Researcher: Our target is the bacterial bifunctional hydroxymethylpyrimidine kinase/phosphomethylpyrimidine kinase, and the binder is a nanobody, numbered sequentially rather than by an antibody scheme.

Target sequence: MRGPPVALTVAGSDSGGGAGVQADLKTFAAFGVFGTSVLTALTAQNTTGVSGVHVVPPSFVVQQAEAVLEDLPVGAVKTGMLATADIVAAVAGLAEGGRLPNLVVDPVMVSSTGDRLLDAGAVGRYLTGLFPHSRVITPNLREAQVLLGRELWTLDDVRAAAEDLFDTGPEVVVVKGGHPTADCPDEAVDVWFDGSELHELRAPRLLTTNDHGTGCTFASAVAARLAHGDDVPGALAAAKAYVARAMAASSGWRLGRGHGPLDHSC

Starting nanobody: QVQLVESGGGLVQAGGSLRLSCAASGFIPSMSSMAWFRRAPGKEREFVAAINLDTGRTFYTDSVKGRFTISRDHAKNTVSLQMNSLRPEDTAVYYCATRLRITGDIYWGQGTRVTVSA

This is the structural model for those sequences.
């Protein structure tokens, strides 16, 4: 192959620049990956919230994906905000057709400011349509609770969640520990499961509100490393380390009045 | 910051009932769920019940299913735990907890003591 690895993000646009395809493309660039994108929605968004969402028709989501996949040697795909059940189904159709290599699914449901980003009816489409074709899924604790229909309060609850989500078909499940558990308040502990062993990724919990885009960045970094040919354990470790560095680097920033972004120049 | 105040603990005979209450006060950020935990003498704190504040769905540890009911009072930002058919092994300090929607941070109450005599 002549040229950089190529990755594709299928996600919404964050006009504030801290998350969405904006964070994904910045992450790809930081890893030396040529980034491409498919827009699922436009958000009118800044550091304090989301004031509007303009959803892209599912047929046009597919049209964008086909244009990229037809011309560029995409080696990994990350999904972010998919907005509607119909878009989730359309992306699942591409995945079922073998069109989305090294698929990393970030099942985005809520923005960093608490705004709902996914239709309530779309959860089943992730579980039955998209997850069976995924190499890695990366729900956070809240998303895992929604996907499983239960509360996750302790680290043992998170371990059980990873095992139960694995049964929905992904090759690897990561439950991101950006939110603390009752028994681990001082660490960011991610739990991941590959069907045989439970593993943990640990980093000190950073006390900063400049955490906008951490989920998008983690999933995109995983996809970036898979595009380079890393195995999943190596990709997860590199993604965890990158998010920690980018968040530490931006911890002193005053960009906007809400949750500030990560520093992708780190 | 959020403060949680439990009430309703006390002494009760086995087979009896008790109702615990947990009220949130102070600065009230968006809370996503509330839960009850308990700590028996010499043991670690364990999960008892939770309620998702957006959906109203409830969750229980196996040992209390069918005996305990968690509910919320929308008007007062309170959550209650109705404890029926109490057993001596239910003796513990009961703690209320809440999880914040955005940060996921967990805030705890000070606890209320429940003693179930044989």
């Amino acid at each position: 192959m002549r040229g950089p690895p190529v990755a594709l993000t299928v996600a919404g646009s964050d006009s504030g620049g801290g998350a969405g395809v904006q964070a994904d493309l910045k992450t790809f660039a930081a890893f030396g990956v040529f980034g491409t994108s498919v827009l699922t929605a436009l958000t009118a968004q800044n550091t304090t919230g989301v004031s509007g969402v303009h959803v892209v028709p599912p047929s046009f989501v597919v049209q964008q994906a086909e244009a990229v996949l037809e011309d560029l040697p995409v080696g990994a795909v990350k999904t972010g905000m998919l907005a509607t059940a119909d878009i989730v189904a359309a992306v699942a159709g591409l995945a079922e057709g073998g069109r989305l290599p090294n698929l990393v699914v970030d099942p985005v449901m809520v923005s960093s400011t608490g705004d709902r980003l996914l239709d309530a009816g779309a959860v089943g489409r992730y579980l039955t349509g998209l997850f069976p074709h995924s190499r890695v899924i990366t729900p956070n604790l809240r998303e895992a609770q929604v996907l499983l229909g239960r509360e996750l309060w302790t680290l043992d609850d998170v371990r059980a969640a990873a095992e139960d989500l694995f049964d929905t078909g992904p090759e690897v499940v990561v439950v991101k520990g950006g939110h603390p558990t009752a028994d681990c308040p001082d660490e960011a502990v991610d739990v991941w499961f590959d069907g045989s062993e439970l593993h943990e990724l640990r980093a000190p919990r950073l006390l900063t509100t400049n955490d906008h885009g951490t989920g998008c960045t983690f999933a995109s970094a995983v996809a970036a490393r898979l595009a380079h040919g890393d195995d999943v354990p190596g990709a997860l470790a590199a993604a965890k380390a990158y998010v920690a560095r980018a968040m530490a680097a931006s911890s002193g920033w005053r960009l906007g009045r809400g949750h500030g972004p990560l520093d992708h120049s780190c | 910051q959020v403060q949680l105040v439990e009430s309703g603990g006390g002494l009760v005979q086995a087979g009896g009932s008790l109702r615990l209450s947990c009220a949130a006060s102070g600065f009230i950020p968006s809370m996503s769920s509330m839960a009850w935990f308990r700590r028996a003498p010499g043991k670690e704190r364990e999960f008892v019940a939770a309620i998702n504040l957006d959906t109203g769905r409830t969750f229980y540890t196996d040992s209390v299913k069918g005996r305990f009911t968690i509910s919320r009072d929308h008007a007062k930002n309170t959550v209650s735990l109705q404890m029926n058919s109490l057993r001596p092994e239910d003796t513990a300090v009961y703690y209320c907890a809440t999880r914040l929607r955005i940060t996921g941070d967990i805030y705890w109450g000070q606890g209320t003591r429940v003693t179930v005599s044989a």

Where does it sit?

Modeller: On a site made mostly of loops, including target E151, W153 and the stretch from H179 to A182, with R142 on a nearby helix. Every structure and binding effect here is computed, not measured.

Researcher: The first round is D105Q, in the binder's CDR3. What is its impact on predicted binding strength?

Modeller: It increases greatly, and this becomes the best design so far. Binder D105 forms a salt bridge with target R205, whereas the neutral glutamine only grazes target P180. The contacts don't explain why giving up a salt bridge helps.

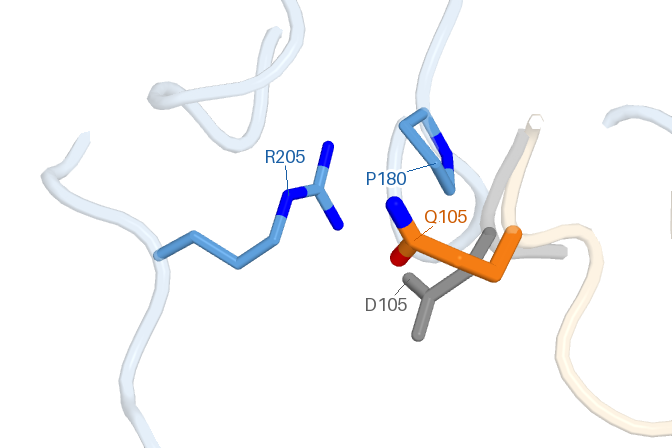
D105Q near target P180 and R205, with the old side chain gray, the new one orange and target residues blue. Throughout, dashed lines are the polar contacts of just the one model drawn; the discussion ignores those that don't recur across predictions.

Researcher: In which direction does R99H, also in CDR3, push binding?

Modeller: Sharply downward in the prediction, so R99 stays. The arginine hydrogen-bonds to target Q145 and the backbone of L152 and P180, and rests against W153. With histidine, the binder cannot be placed reliably. The shorter side chain probably cannot span those partners.

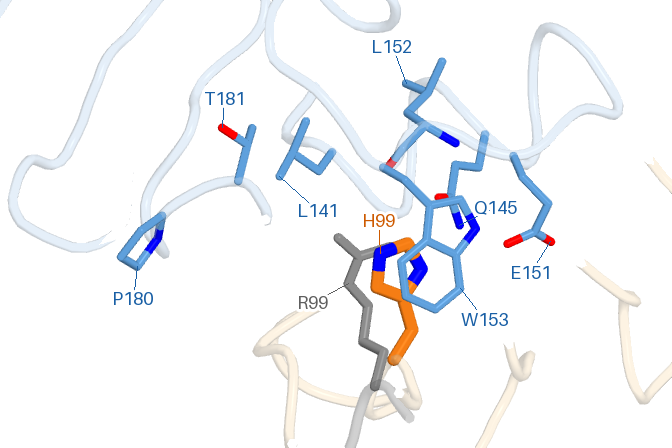
R99H with target Q145, L152, W153 and P180 among the surrounding residues.

Researcher: Does I106W, further along that loop, damage binding?

Modeller: It does; predicted binding suffers badly, and we keep isoleucine. I106 lies against target W153, T181 and A182, while the tryptophan variant has no dependable pose. Its double ring may be too large for that space.

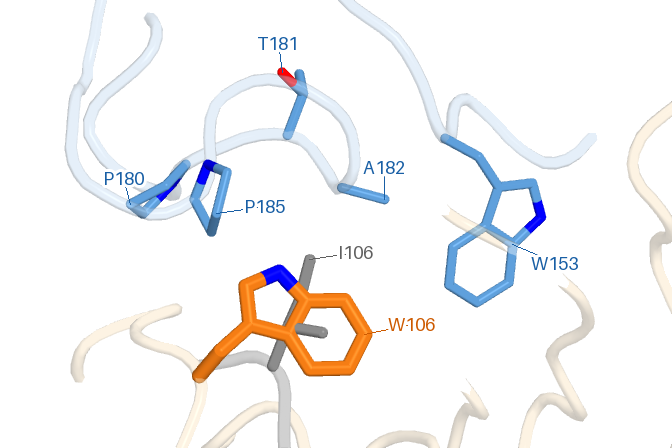
I106W beside target W153, T181 and A182.

Researcher: Does A97M, at the base of CDR3, improve binding, or is it a liability?

Modeller: It's predicted to be a serious liability and is dropped. The alanine's methyl group touches target W153, and with methionine no convincing arrangement emerges. I infer there is little room for a longer side chain.

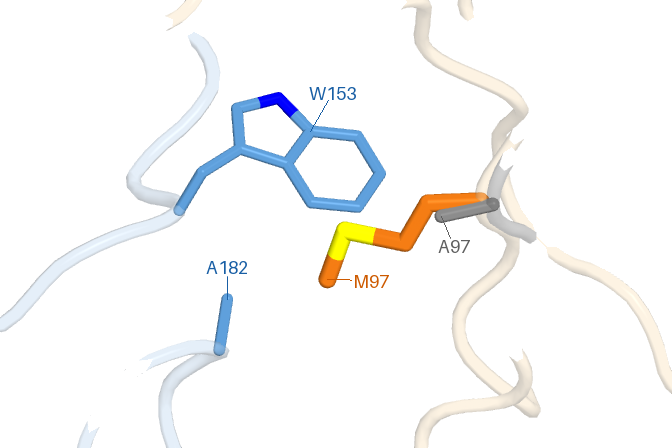
A97M near target W153 and A182.

Researcher: Is the effect of S33H, in CDR1, positive, negative or null?

Modeller: Strongly negative for computed affinity, so serine remains. S33 hydrogen-bonds to target E151, but histidine leaves the binder's placement uncertain. Although histidine can also form hydrogen bonds, its ring may not fit where a small hydroxyl does.

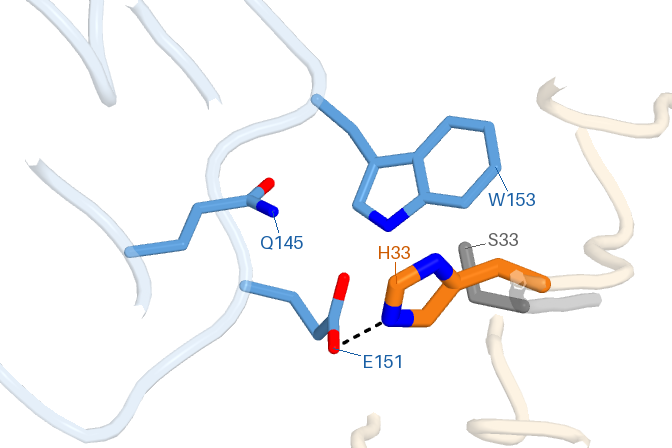
S33H with target Q145, E151 and W153.

Researcher: Does the nanobody bind better with G104W, in CDR3?

Modeller: Yes, it is predicted to, and G104W joins D105Q in the best design so far. Glycine only brushes target H179 and P180, while tryptophan lies against L141, R142, Q145 and H179, plausibly covering surface that glycine leaves open. Binder R99 also gains a salt bridge to target E151, binder I102 gains a backbone hydrogen bond to target R142, and binder R101 no longer holds its positive charge close to that arginine. These shifts may contribute too.

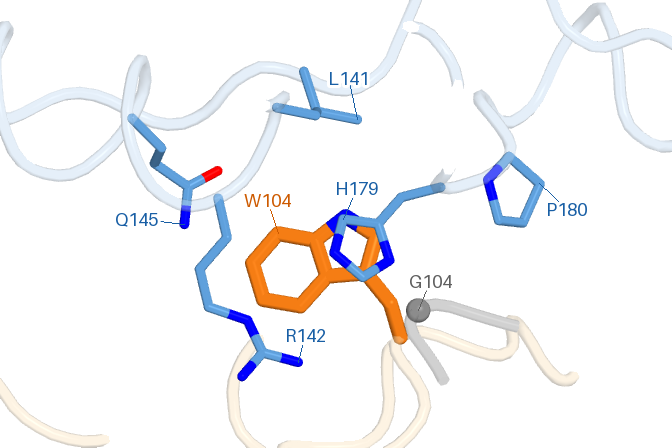
G104W with target L141, R142, Q145, H179 and P180.

Researcher: What does S33A do to that design's binding strength?

Modeller: Predicted strength decreases, so we retain serine. Alanine touches target W153 but cannot make the hydrogen bond to E151. Together with S33H, this suggests the position needs both small size and a polar group.

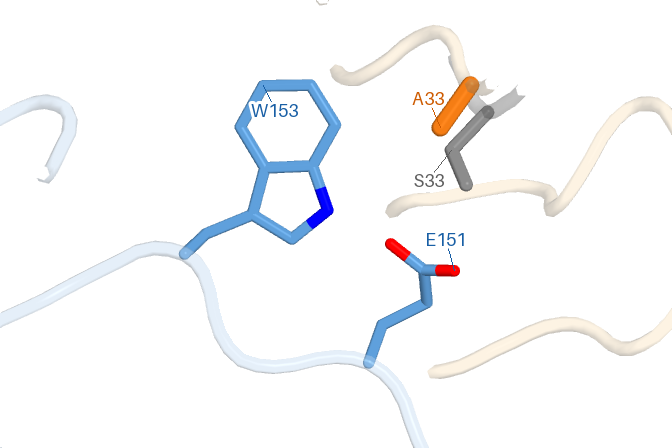
S33A beside target E151 and W153.

Researcher: Which way does I102V, in CDR3, move binding?

Modeller: Hardly anywhere in the prediction, and I102 stays. Both residues hydrogen-bond to target R142 through their own backbone, which likely explains why trimming the side chain matters little.

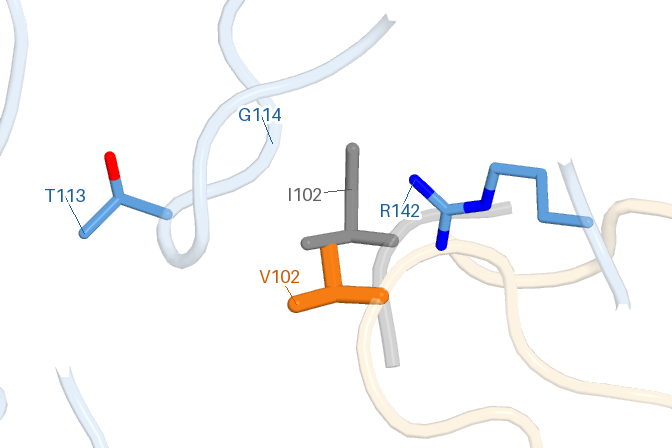
I102V near target T113, G114 and R142.

Researcher: Assess whether I106L harms binding.

Modeller: It does; modelled binding weakens, and the mutation is set aside. Leucine touches target W153 and A182 just as isoleucine does, so the contacts alone don't account for it. The two are the same size but branch differently, so precise shape may matter.

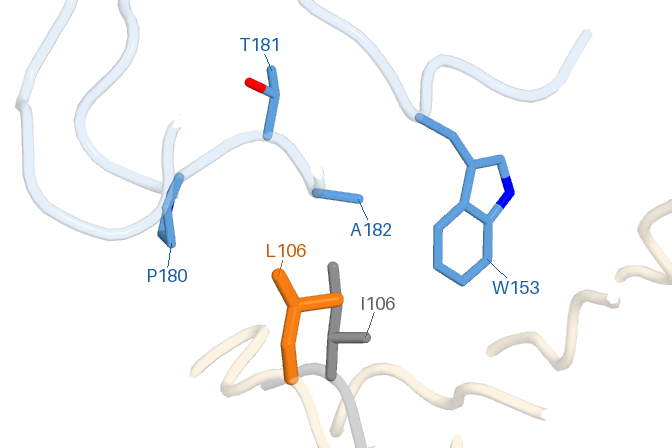
I106L with target W153, P180, T181 and A182.

Researcher: Is F59K, in CDR2, an improvement or a liability?

Modeller: It improves predicted binding and is carried into the best design so far. Phenylalanine leans on target R150 and E151. Lysine still lies along E151, hydrogen-bonds to its backbone and forms a salt bridge with target D157. A flexible, positive side chain seems to suit this acidic patch, even though binder F37 loses contact with target T154.

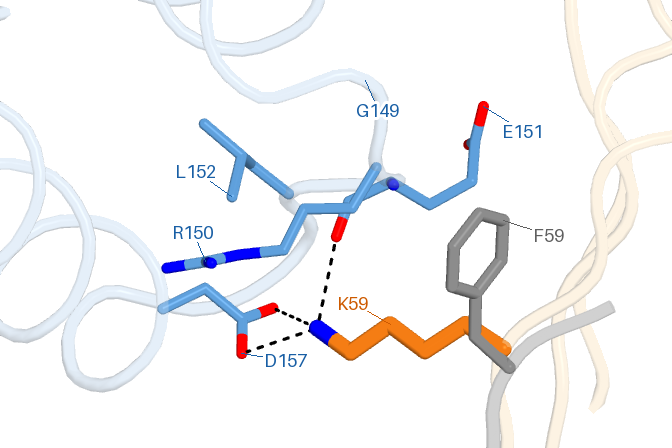
F59K with target R150, E151 and D157 among its neighbours.

Researcher: Is A97E positive, negative or null for affinity?

Modeller: Negative by a wide margin in the prediction, so alanine is kept. A97 now only skims target W153, yet the glutamate variant yields no trustworthy pose. As with methionine, crowding is plausible, and burying a charge could add to the cost.

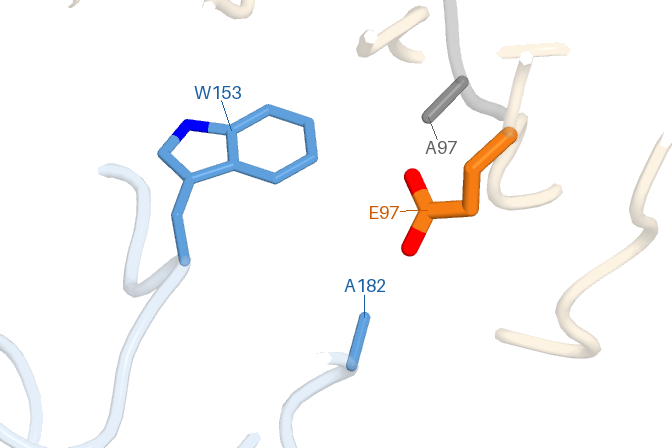
A97E near target W153 and A182.

Researcher: Is the target bound better with W104E?

Modeller: No, predicted binding is much worse, and tryptophan stays. Glutamate keeps contact with target H179 but loses L141, R142 and Q145, while binder S33 loses target W153. No salt bridge to target R142 appears, so covering this surface apparently matters more than offering an opposite charge.

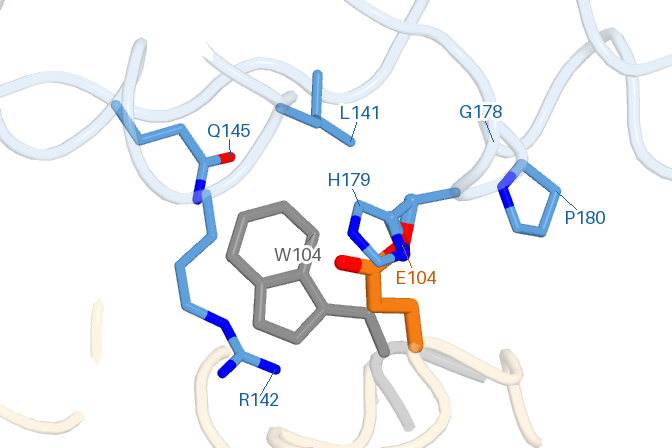
W104E with target L141, R142, Q145 and H179.

Researcher: How does T103S, in CDR3, affect binding strength?

Modeller: Computed strength is essentially unaffected, so this round leaves the design as it is. Threonine lightly touches target R142 and H179, and serine only H179, while binder F37 regains target T154. The missing methyl group seems to contribute little.

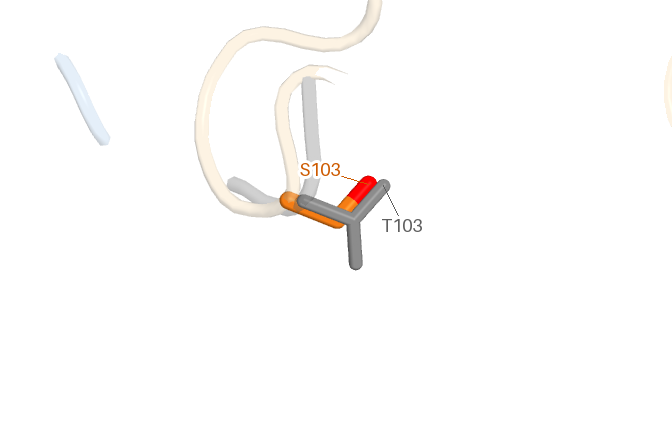
T103S, with no target residue close enough to be drawn.

Researcher: In which direction does A35F, in CDR1, push binding?

Modeller: Steeply downward, as modelled, so A35 remains. Alanine sits against target W153, and phenylalanine reaches both W153 and A182. But binder F37 and F47 lose W153, and binder S33 switches its hydrogen bond from target E151 to W153. New contacts from binder F37 to target D183 and binder K59 to W153 don't compensate. The added ring appears to pry W153 away from the nanobody's framework.

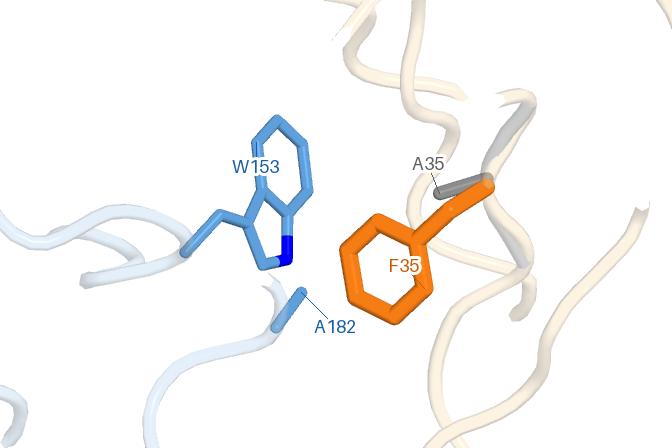
A35F near target W153 and A182, with the old binder laid onto the new pose.

Researcher: Does W104F damage binding?

Modeller: It doesn't; predicted binding is stable, though without a clear gain we keep tryptophan. Phenylalanine covers the same target residues, L141, R142, Q145 and H179, and binder T103 adds a backbone hydrogen bond to H179. Given how glycine and glutamate fare, a broad aromatic face looks like the useful feature.

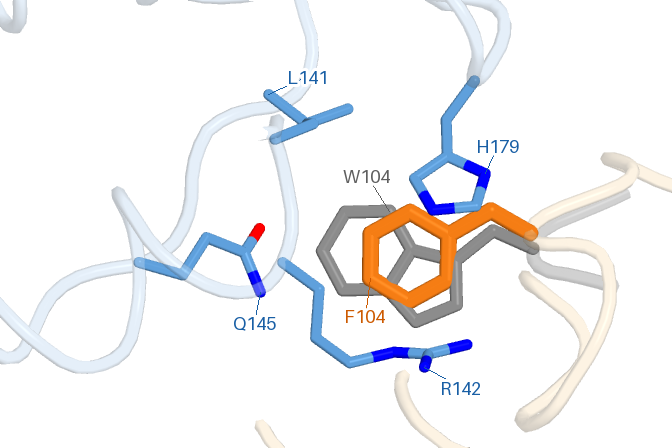
W104F with target L141, R142, Q145 and H179.

Researcher: Does A35H help binding, or is it a liability?

Modeller: It's a major predicted liability and isn't adopted. Alanine fits against target W153, whereas histidine gives no reliable complex to inspect. As with phenylalanine, a ring is probably too bulky here.

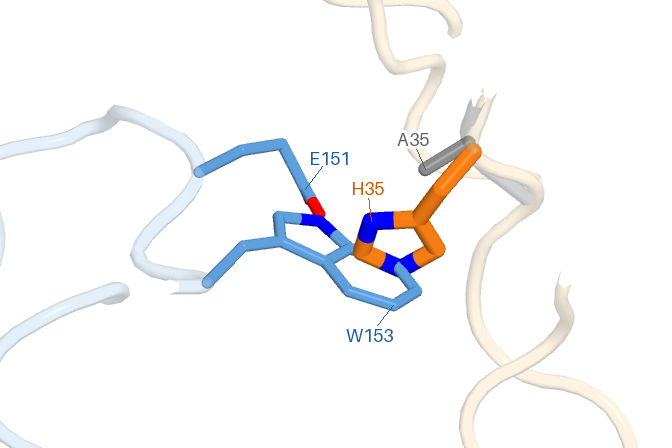
A35H near target E151 and W153, with the variant laid onto the earlier design's pose.

Researcher: Which design is best overall?

Modeller: The one carrying F59K/G104W/D105Q. Its predicted binding is far better than the starting nanobody's, and its interface is modelled with confidence.

Final sequence: QVQLVESGGGLVQAGGSLRLSCAASGFIPSMSSMAWFRRAPGKEREFVAAINLDTGRTKYTDSVKGRFTISRDHAKNTVSLQMNSLRPEDTAVYYCATRLRITWQIYWGQGTRVTVSA

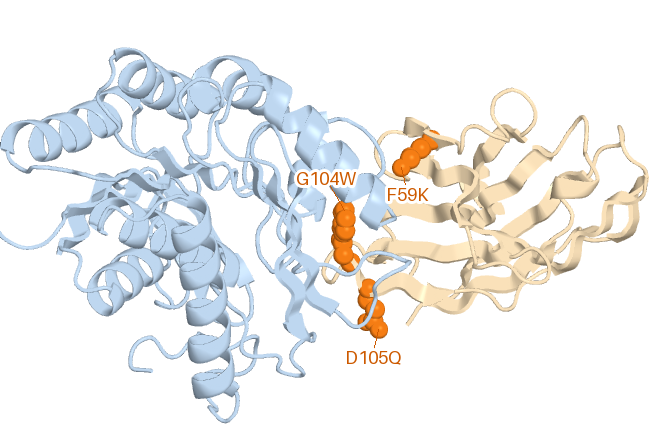
The whole final complex, with the target pale blue, the binder pale orange and side chains that differ from the start as orange spheres.

Researcher: So what does this target want from a binder?

Modeller: The predictions favor a close fit around target W153, supplied by binder residues including A35, F37, F47, R99 and I106. They prefer small alanines at 35 and 97, and isoleucine over leucine or tryptophan at 106.

Around target E151 they favor polar partners: a small hydroxyl at binder 33, an arginine at 99 that also reaches target Q145 and L152, and a lysine at 59 that pairs with target D157. Binder 104 does best with tryptophan or phenylalanine across target L141, R142, Q145 and H179. Glutamine beats aspartate at binder 105 for unclear reasons, while 102 and 103 tolerate modest trimming.

The predictions argue against adding bulk around target W153, giving up the polar contacts of binder S33 or R99, and placing acidic side chains at binder 97, 104 or 105.